Interface replacements in an antibody Fv designed against an ArsR family regulator

The target is a bacterial transcriptional regulator of the ArsR family.

Target sequence: MHIENCCKGLDDKTLKEIKEKMPKEEALYLLSDFFKVFGDSTRIKLIYALFNGEMCVGTIANLLDMSQSSVSHQLRILRNNRLVKTRKEGKLVYYSLDDKHVEAIYQMGLDHIMEKEVK

Starting Fv, numbered sequentially along each chain: VH: QVQLQQSGPRLVRPSQTLSLTCAISGDSITSRYASWSWIRQSPSRGLEWLGRTSSGYYGSNDYAVSVKSRITVNPDTSRNQFTLQLNSVTPEDTALYYCARGYYEYIFRGVEFDYWGQGTLVTVSS VL: QSALTQPASVSGSPGQSITISCTGTSSDKHIREFFSWYQQHPDKAPKVLLYEDSERPSGVSSRFSGSKSGNTASLTISGLQAEDQADYHCSSSRFQPPPVFGGGTKLTVL

Backbone model:
């Protein structure tokens, strides 16, 4: 009885519906890869910097006390994953946050990790 | 319904401290999605943001450079209110003072400023 | 003088549309900012009309609309009514404080 109750939460019909409504595996894989891009403290700092506006590599490198090559590498990862976008003006390339979803995810992550500190 | 109710003296002598209080109803001073500002208005300068207090991660006490050396904005969580202290006032500090709420759904995305107090005209003169 | 420039006054007749401009003096076009607009009747506190350049809070008439091009924000009031006679303030907010206000525009409805 106790062991059976621990294993028996949802009935088979409900479990089948959950399985059928699961997002396709390709979408789940892409979602997983998207979150991995946020799983780096350097990229988190880059995203934070871009809340202020668009910046070139040199500006970001100076702001974050990083080499330009390191910043360029991280920005390429962010751009390939559509977290940042570019705008060219003459010889300069400006990076900015791709859309408001990036901002929302960043904020929700902060909200979550900071809940315990308010307590 | 959020309401901000101001109180404090209307006449302050030069070199003294201007002190105003803003009582909040319908929201909490500790809201992580809100900031609580003081803004003043005069014919010569128009609307001028002075400073704020907030409980969010990007929130702290922030002050306008023009008054940073003389201003303090303090929350009072037990009374659900916040105060303005402006030290060493001069006649140039004569203005209509407002408290106001900024409210944010996301970082930087939201309304600055959606609710305002009724205003307190403060005169600084001998 | 504020960092945001607004015309000192504008006027219009009932039923007309008018536009109030708000232009930043900042030379740094790369800074991310959002504009807000406030209506202020005599002896009253400002009331927000628009935020995030063009978003309208609940309860604000659709006659009020906003736009932004470069560092210039615009408030358009369509179908002017007598009660629209008021002062109008713009502000700009950036990720870092402080927010900045314009000098205000007095709207007269003739």
């Amino acid at each position: 009885m106790h062991i059976e109750n621990c294993c028996k939460g949802l009935d088979d019909k409900t479990l089948k519906e959950i399985k059928e409504k699961m997002p396709k595996e390709e979408a789940l894989y892409l979602l997983s890869d998207f979150f991995k891009v946020f799983g780096d403290s350097t990229r988190i700092k880059l995203i934070y910097a871009l809340f202020n506006g668009e910046m070139c590599v040199g500006t970001i490198a100076n702001l974050l006390d990083m080499s330009q090559s390191s910043v360029s590498h991280q920005l390429r990862i962010l751009r390939n994953n559509r977290l940042v976008k570019t705008r060219k003006e003459g010889k300069l390339v400006y990076y900015s946050l791709d859309d408001k979803h990036v901002e929302a995810i960043y904020q929700m992550g902060l909200d979550h990790i900071m809940e315990k500190e308010v307590k | 319904q959020v309401q901000l109710q101001q109180s404090g003296p209307r006449l302050v002598r030069p070199s003294q401290t201007l002190s105003l209080t803003c009582a909040i109803s319908g929201d909490s001073i500790t809201s992580r999605y809100a900031s609580w500002s003081w803004i003043r208005q005069s014919p010569s300068r128009g609307l001028e943001w002075l400073g704020r207090t907030s409980s969010g991660y990007y929130g702290s006490n922030d002050y306008a450079v023009s008054v940073k050396s003389r201003i303090t904005v303090n929350p009072d969580t037990s009374r659900n209110q916040f105060t303005l202290q402006l030290n060493s006032v001069t006649p140039e500090d004569t203005a209509l003072y407002y408290c106001a709420r900024g409210y944010y759904e996301y970082i930087f995305r939201g309304v600055e400023f959606d609710y305002w107090g009724q205003g307190t005209l403060v005169t600084v003169s001998s | 003088q504020s960092a945001l420039t607004q015309p000192a006054s504008v006027s219009g007749s009932p039923g007309q549309s008018i536009t109030i401009s708000c232009t930043g003096t900042s030379s740094d076009k790369h800074i991310r900012e959002f504009f807000s607009w406030y209506q202020q009747h005599p002896d009253k506190a400002p009331k927000v009309l628009l935020y995030e350049d063009s978003e309208r809070p609940s309860g604000v008439s659709s006659r009020f609309s906003g736009s932004k091009s470069g560092n210039t924000a615009s408030l358009t009031i369509s179908g002017l009514q007598a009660e629209d006679q008021a002062d109008y303030h713009c502000s700009s907010s950036r990720f870092q404080p402080p927010p900045v206000f314009g000098g205000g525009t007095k709207l007269t409805v003739l």

All structures and outcomes here are computed from predicted binding interfaces, and none is measured.

The first mutant, VH S55L+G56Y+Y106L, comes out about level with the starting design in the prediction. VH Y56 lies against target D111 and hydrogen bonds to it, where glycine made no lasting contact, but neighbouring VH Y57 loses its packing with target Q107. In CDR-H3, leucine covers target A104 as tyrosine did, while VH L55 stays off the target. Gain and loss may cancel, and the start remains the working design.

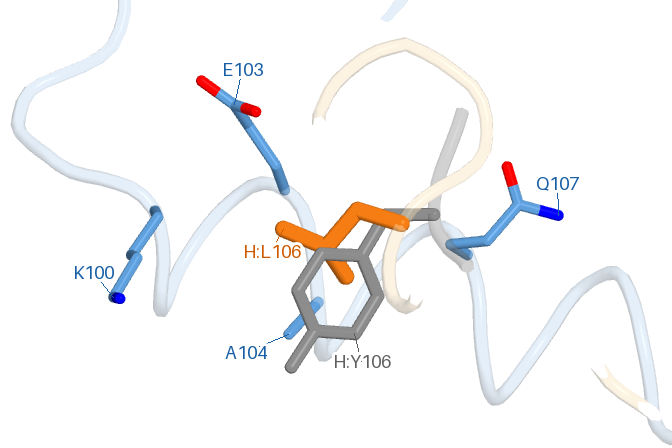
VH Y106L, with the old side chain in gray, the new one in orange and target K100, E103, A104 and Q107 in blue. Throughout, dashed lines are the polar contacts of just the one model drawn; the text goes by what most predictions agree on, which may be fewer bonds.

VH R32K+G56Y also ties with the working design and is set aside. In CDR-H1, lysine rests against target D111 without the arginine's hydrogen bond to that residue's backbone. VH Y56 only grazes target Q107 and D111, VH Y58 reaches target M114, and VH Y57 again leaves Q107. These look like exchanges of similar value.

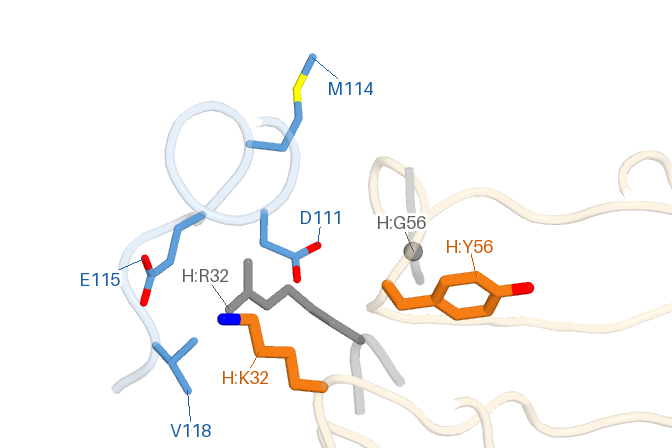
VH R32K+G56Y beside target D111, M114, E115 and V118.

With VH R32K+Y106L, the prediction is essentially unchanged. The lysine now trades the backbone hydrogen bond for a salt bridge to target E115, VH L106 keeps the contact with target A104, and VH Y57 parts from target Q107. The new charge pair brings no evident net benefit, and neither replacement is kept.

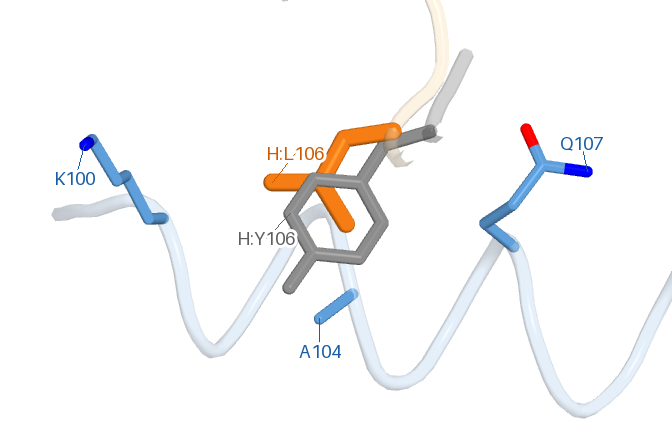
VH Y106L with target K100, A104 and Q107.

The mutant VH Y57L+I107T+R109K comes out far behind in the prediction. In the working design, VH Y57 spans target Q107, L110 and D111 and hydrogen bonds to D111. VH I107 sits against target F51, Y106 and Q107, and VH R109 forms a salt bridge with target E103. The mutant cannot be placed reliably, so its contacts are unknown. Losing an aromatic ring and its hydroxyl, some nonpolar bulk and arginine's broad charged group may together loosen the modelled grip on this helix.

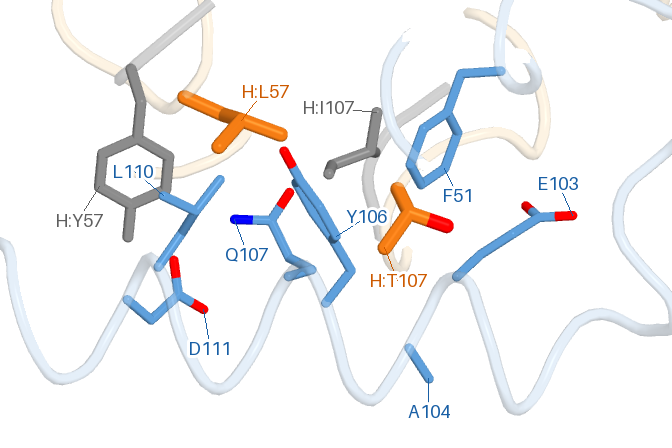
VH Y57L+I107T overlaid on the working design's pose, among target F51, Y106, Q107, L110 and D111.

Combining VH Y58F + VL F95Q puts the design behind, again with an uncertain placement. VH Y58 only skims target Y48, whereas VL F95 in CDR-L3 nestles against target Y48, F51 and N52. Polar glutamine is probably a poor substitute for a ring on this aromatic patch, although the two replacements are not separated.

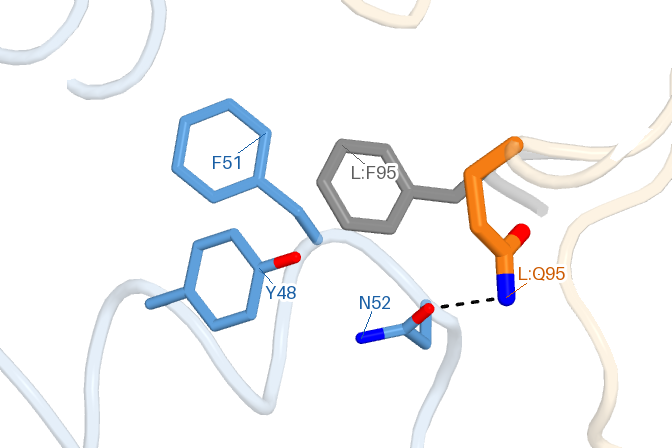
VL F95Q next to target Y48, F51 and N52.

VH R32K+E112Y comes out ahead in the prediction and becomes the working design. Contacts at the replaced positions do not explain this: VH K32 merely brushes target D111, and neither residue at VH 112 engages the target. Elsewhere, VH F108 settles against target F51, Y106 and Q107, while packing is lost between VH I107 and target F51, VH Y57 and target Q107, and VL F95 and target N52. The pair may reshape CDR-H3 so that a larger, aromatic side chain covers the target's rings.

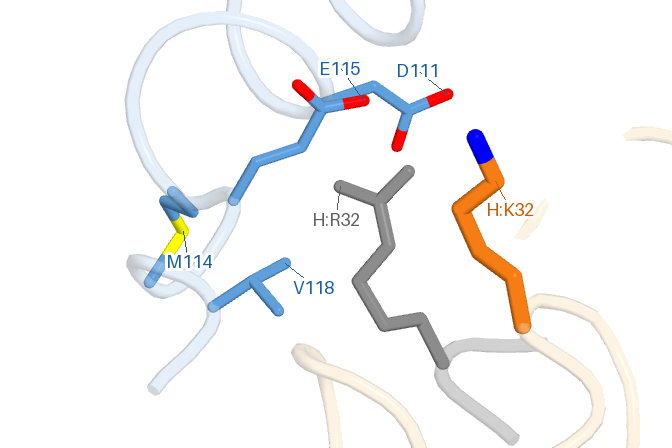
VH R32K near target D111, M114, E115 and V118.

Against this working design, VH Y106F+R109L + VL E52L falls far behind. Before the change, VH Y106 lies along target K100, E103 and A104, VH R109 pairs with E103, and VL E52 in CDR-L2 pairs with K100. No dependable arrangement emerges for the mutant. Leucines cannot form these salt bridges, which likely outweighs any relief of repulsion between VH R109 and target K100.

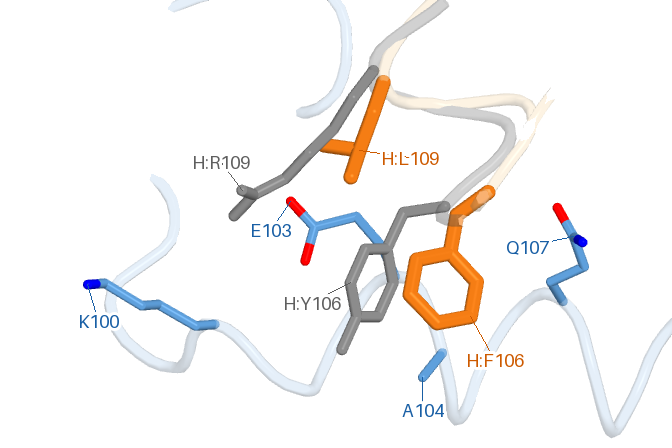
VH Y106F+R109L alongside target K100, E103, A104 and Q107.

The prediction places VH Y57H+Y106P + VL R32Q far behind too, and leaves its position unresolved. VL R32 in CDR-L1 ordinarily lies on target F51, shares a backbone hydrogen bond with target N52 and forms a salt bridge with target E103, for which glutamine lacks the charge. Histidine offers less surface where VH Y57 meets target M114 and E115, and proline may distort CDR-H3. Any of these could contribute.

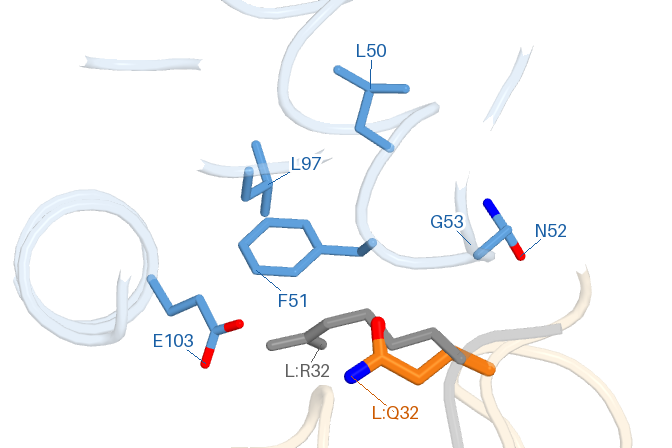
VL R32Q among target F51, N52, G53 and E103.

VH K32R+Y104R + VL P97E comes out roughly even and is not adopted. Where lysine had only a glancing contact, the restored arginine forms salt bridges with target D111 and E115. VH F108 also reaches target Y48, and VL Q96 gains a hydrogen bond to target N52, while the other two replaced positions stay out of contact. The added contacts do not explain the tie, though salt bridges often repay little more than the cost of shedding water.

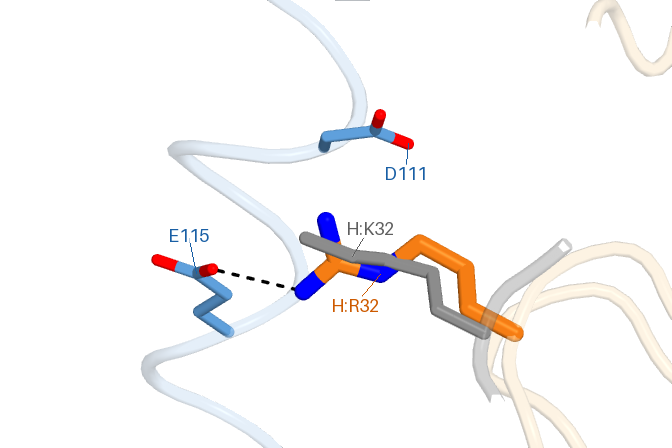
VH K32R with target D111 and E115.

VH S55L+Y106L + VL P97Q moves ahead in the prediction, and all three replacements are carried forward. VH L106 covers target K100, E103 and A104 just as tyrosine did, so a ring appears unnecessary there. VH L55 and VL Q97 make no sustained target contact, but VH Y33 gains packing and a hydrogen bond with target Q107. Since both VH replacements also appeared in the level first mutant, any benefit from them may depend on the surrounding sequence.

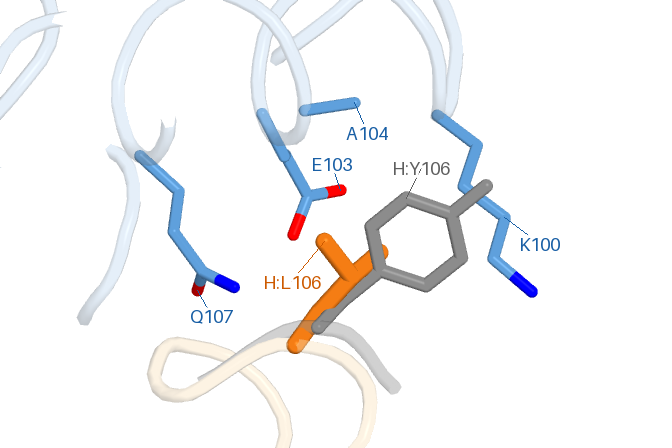
VH Y106L beside target K100, E103, A104 and Q107.

The mutant VH S54I+G56Y+Y103K comes out ahead and takes over as the working design. None of these positions holds a stable contact with the target before or after. VH Y33 even loses its hydrogen bond to target Q107, and VH Y58 lets go of target L110 and the D111 backbone. The contacts leave the gain unexplained; an effect on the shape of CDR-H2 or CDR-H3 is one possibility.

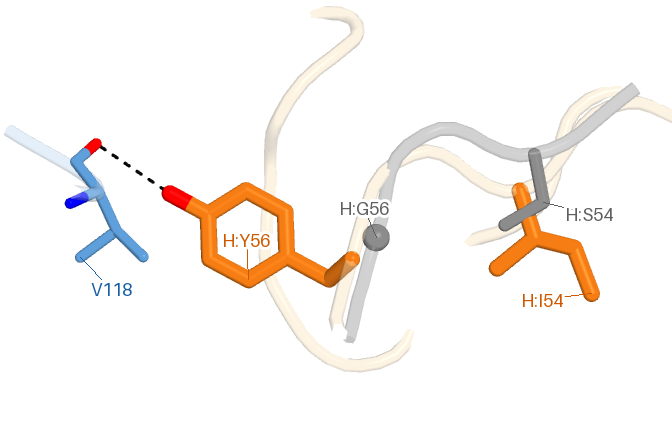
VH S54I+G56Y with target V118.

For VH I107S + VL R32N, the predicted result is far behind the working design. Serine still hydrogen bonds to target Q107 but lacks isoleucine's packing against it. Asparagine preserves the hydrogen bonds to the backbone of target F51 and N52 and rests on N52 and G53, yet the salt bridge to target E103 disappears. VH L106 and F108 also withdraw from E103. Hydrogen bonds alone apparently cannot make up for the lost charge pairing and packing.

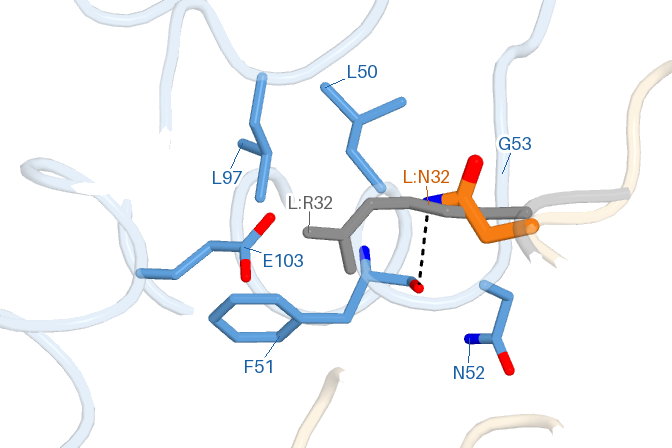
VL R32N near target F51, N52, G53 and E103.

VH Y33F+R109A + VL R32S likewise comes out far behind, with no trustworthy model of the complex. Phenylalanine lacks the hydroxyl of VH Y33, a residue that hydrogen bonds to target D111. Alanine and serine remove both arginines that pair with target E103. Depriving these acidic residues of their partners is a plausible cause.

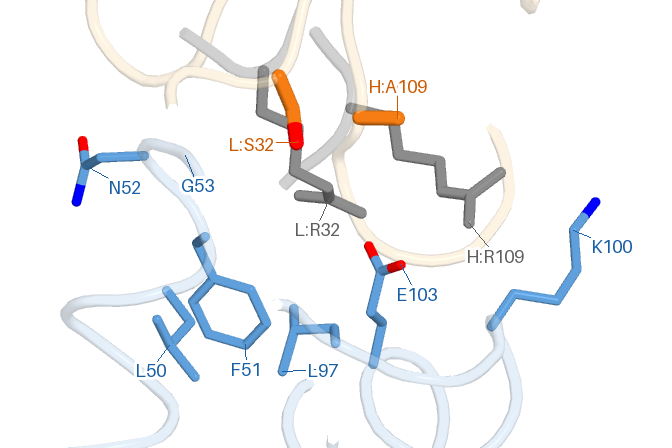
VH R109A + VL R32S overlaid on the working design's pose, with target F51, N52, K100 and E103.

Restoring three starting residues through VH Y56G+L106Y + VL Q97P leaves the mutant behind in the prediction. VH Y106 keeps target E103 and A104 but loses leucine's contact with target K100, and the salt bridge from VL E52 to K100 breaks. The other two positions remain off the target, while VH Y58 regains target L110 and D111. This suggests that engaging K100 matters more than those regained contacts, though indirect loop effects are also possible.

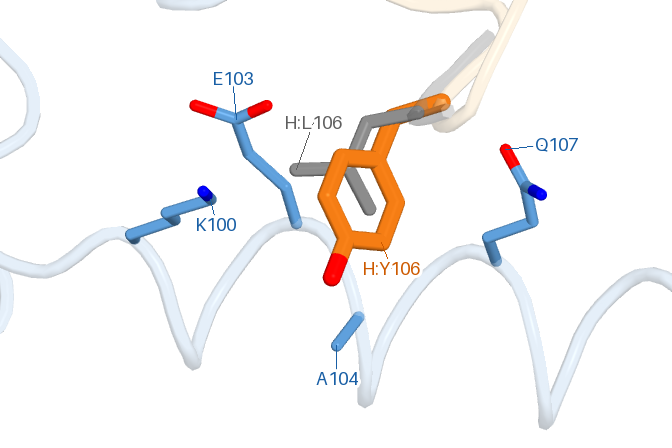
VH L106Y next to target K100, E103, A104 and Q107.

VH R109H + VL Q96N+Q97F comes out behind as well. Histidine, shorter and mostly neutral, offers target E103 a hydrogen bond in place of arginine's salt bridge and packing. VH L106 loses E103, and VL E52 no longer pairs with target K100. VL N96 keeps the hydrogen bond to target Y48 and adds one to N52, while VL F97 finds no lasting partner. The extra bond seems insufficient to offset the losses at the charged patch.

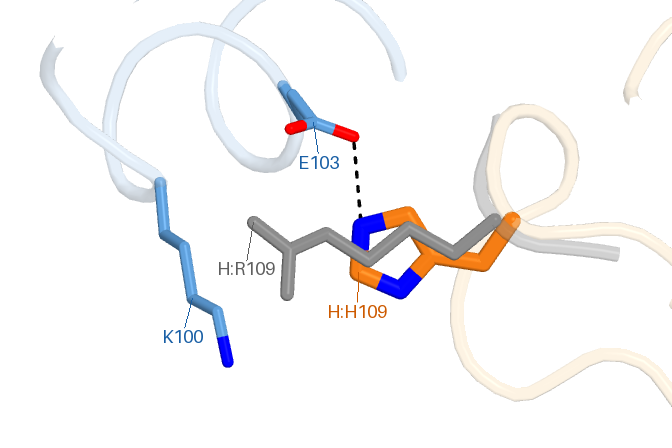
VH R109H with target K100 and E103.

The best design overall carries VH R32K+S54I+S55L+G56Y+Y103K+Y106L+E112Y + VL P97Q. It comes out far ahead of the start in the prediction, and its interface is modelled with moderate confidence.

Final Fv: VH: QVQLQQSGPRLVRPSQTLSLTCAISGDSITSKYASWSWIRQSPSRGLEWLGRTILYYYGSNDYAVSVKSRITVNPDTSRNQFTLQLNSVTPEDTALYYCARGKYELIFRGVYFDYWGQGTLVTVSS VL: QSALTQPASVSGSPGQSITISCTGTSSDKHIREFFSWYQQHPDKAPKVLLYEDSERPSGVSSRFSGSKSGNTASLTISGLQAEDQADYHCSSSRFQQPPVFGGGTKLTVL

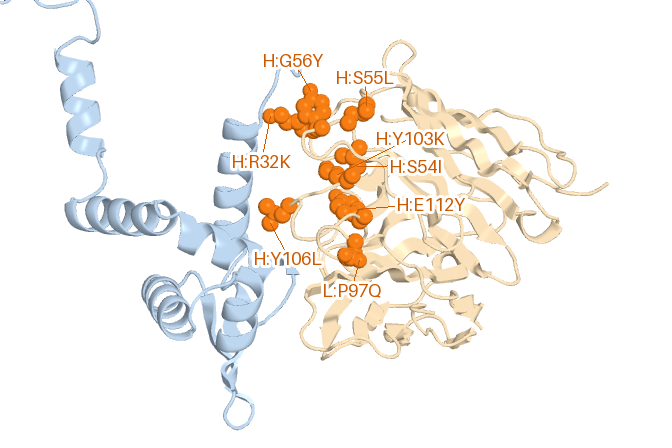
The final complex, with the target in pale blue, the binder in pale orange and side chains that differ from the start as orange spheres.

Against this target, the predictions favor complementary charges beside nonpolar packing, although every mutant combines replacements and single-position preferences are therefore inferred. Target E103 is best served by arginines at VH 109 and VL 32, and target K100 by glutamate at VL 52, with VH L106 lying across both and target A104. The patch formed by target Y48, F51, Y106 and L110 suits phenylalanines at VH 108 and VL 95, with VH I107 against target Q107. Tyrosines at VH 33 and 57 pack along the helix and hydrogen bond to target D111. VL H30 adds hydrogen bonds to target E54 and packing with Y94, though it is never varied, and VL Q96 supplies a polar partner for target Y48.

The predictions disfavor combinations that shorten or neutralize the arginines at target E103, put polar residues at VH 107 or VL 95, or replace the tyrosines at VH 33 and 57. Extra salt bridges from VH 32 show no clear advantage. Every favored mutant keeps the central side chains that pair with target K100 and E103 and includes replacements at loop positions without steady target contact.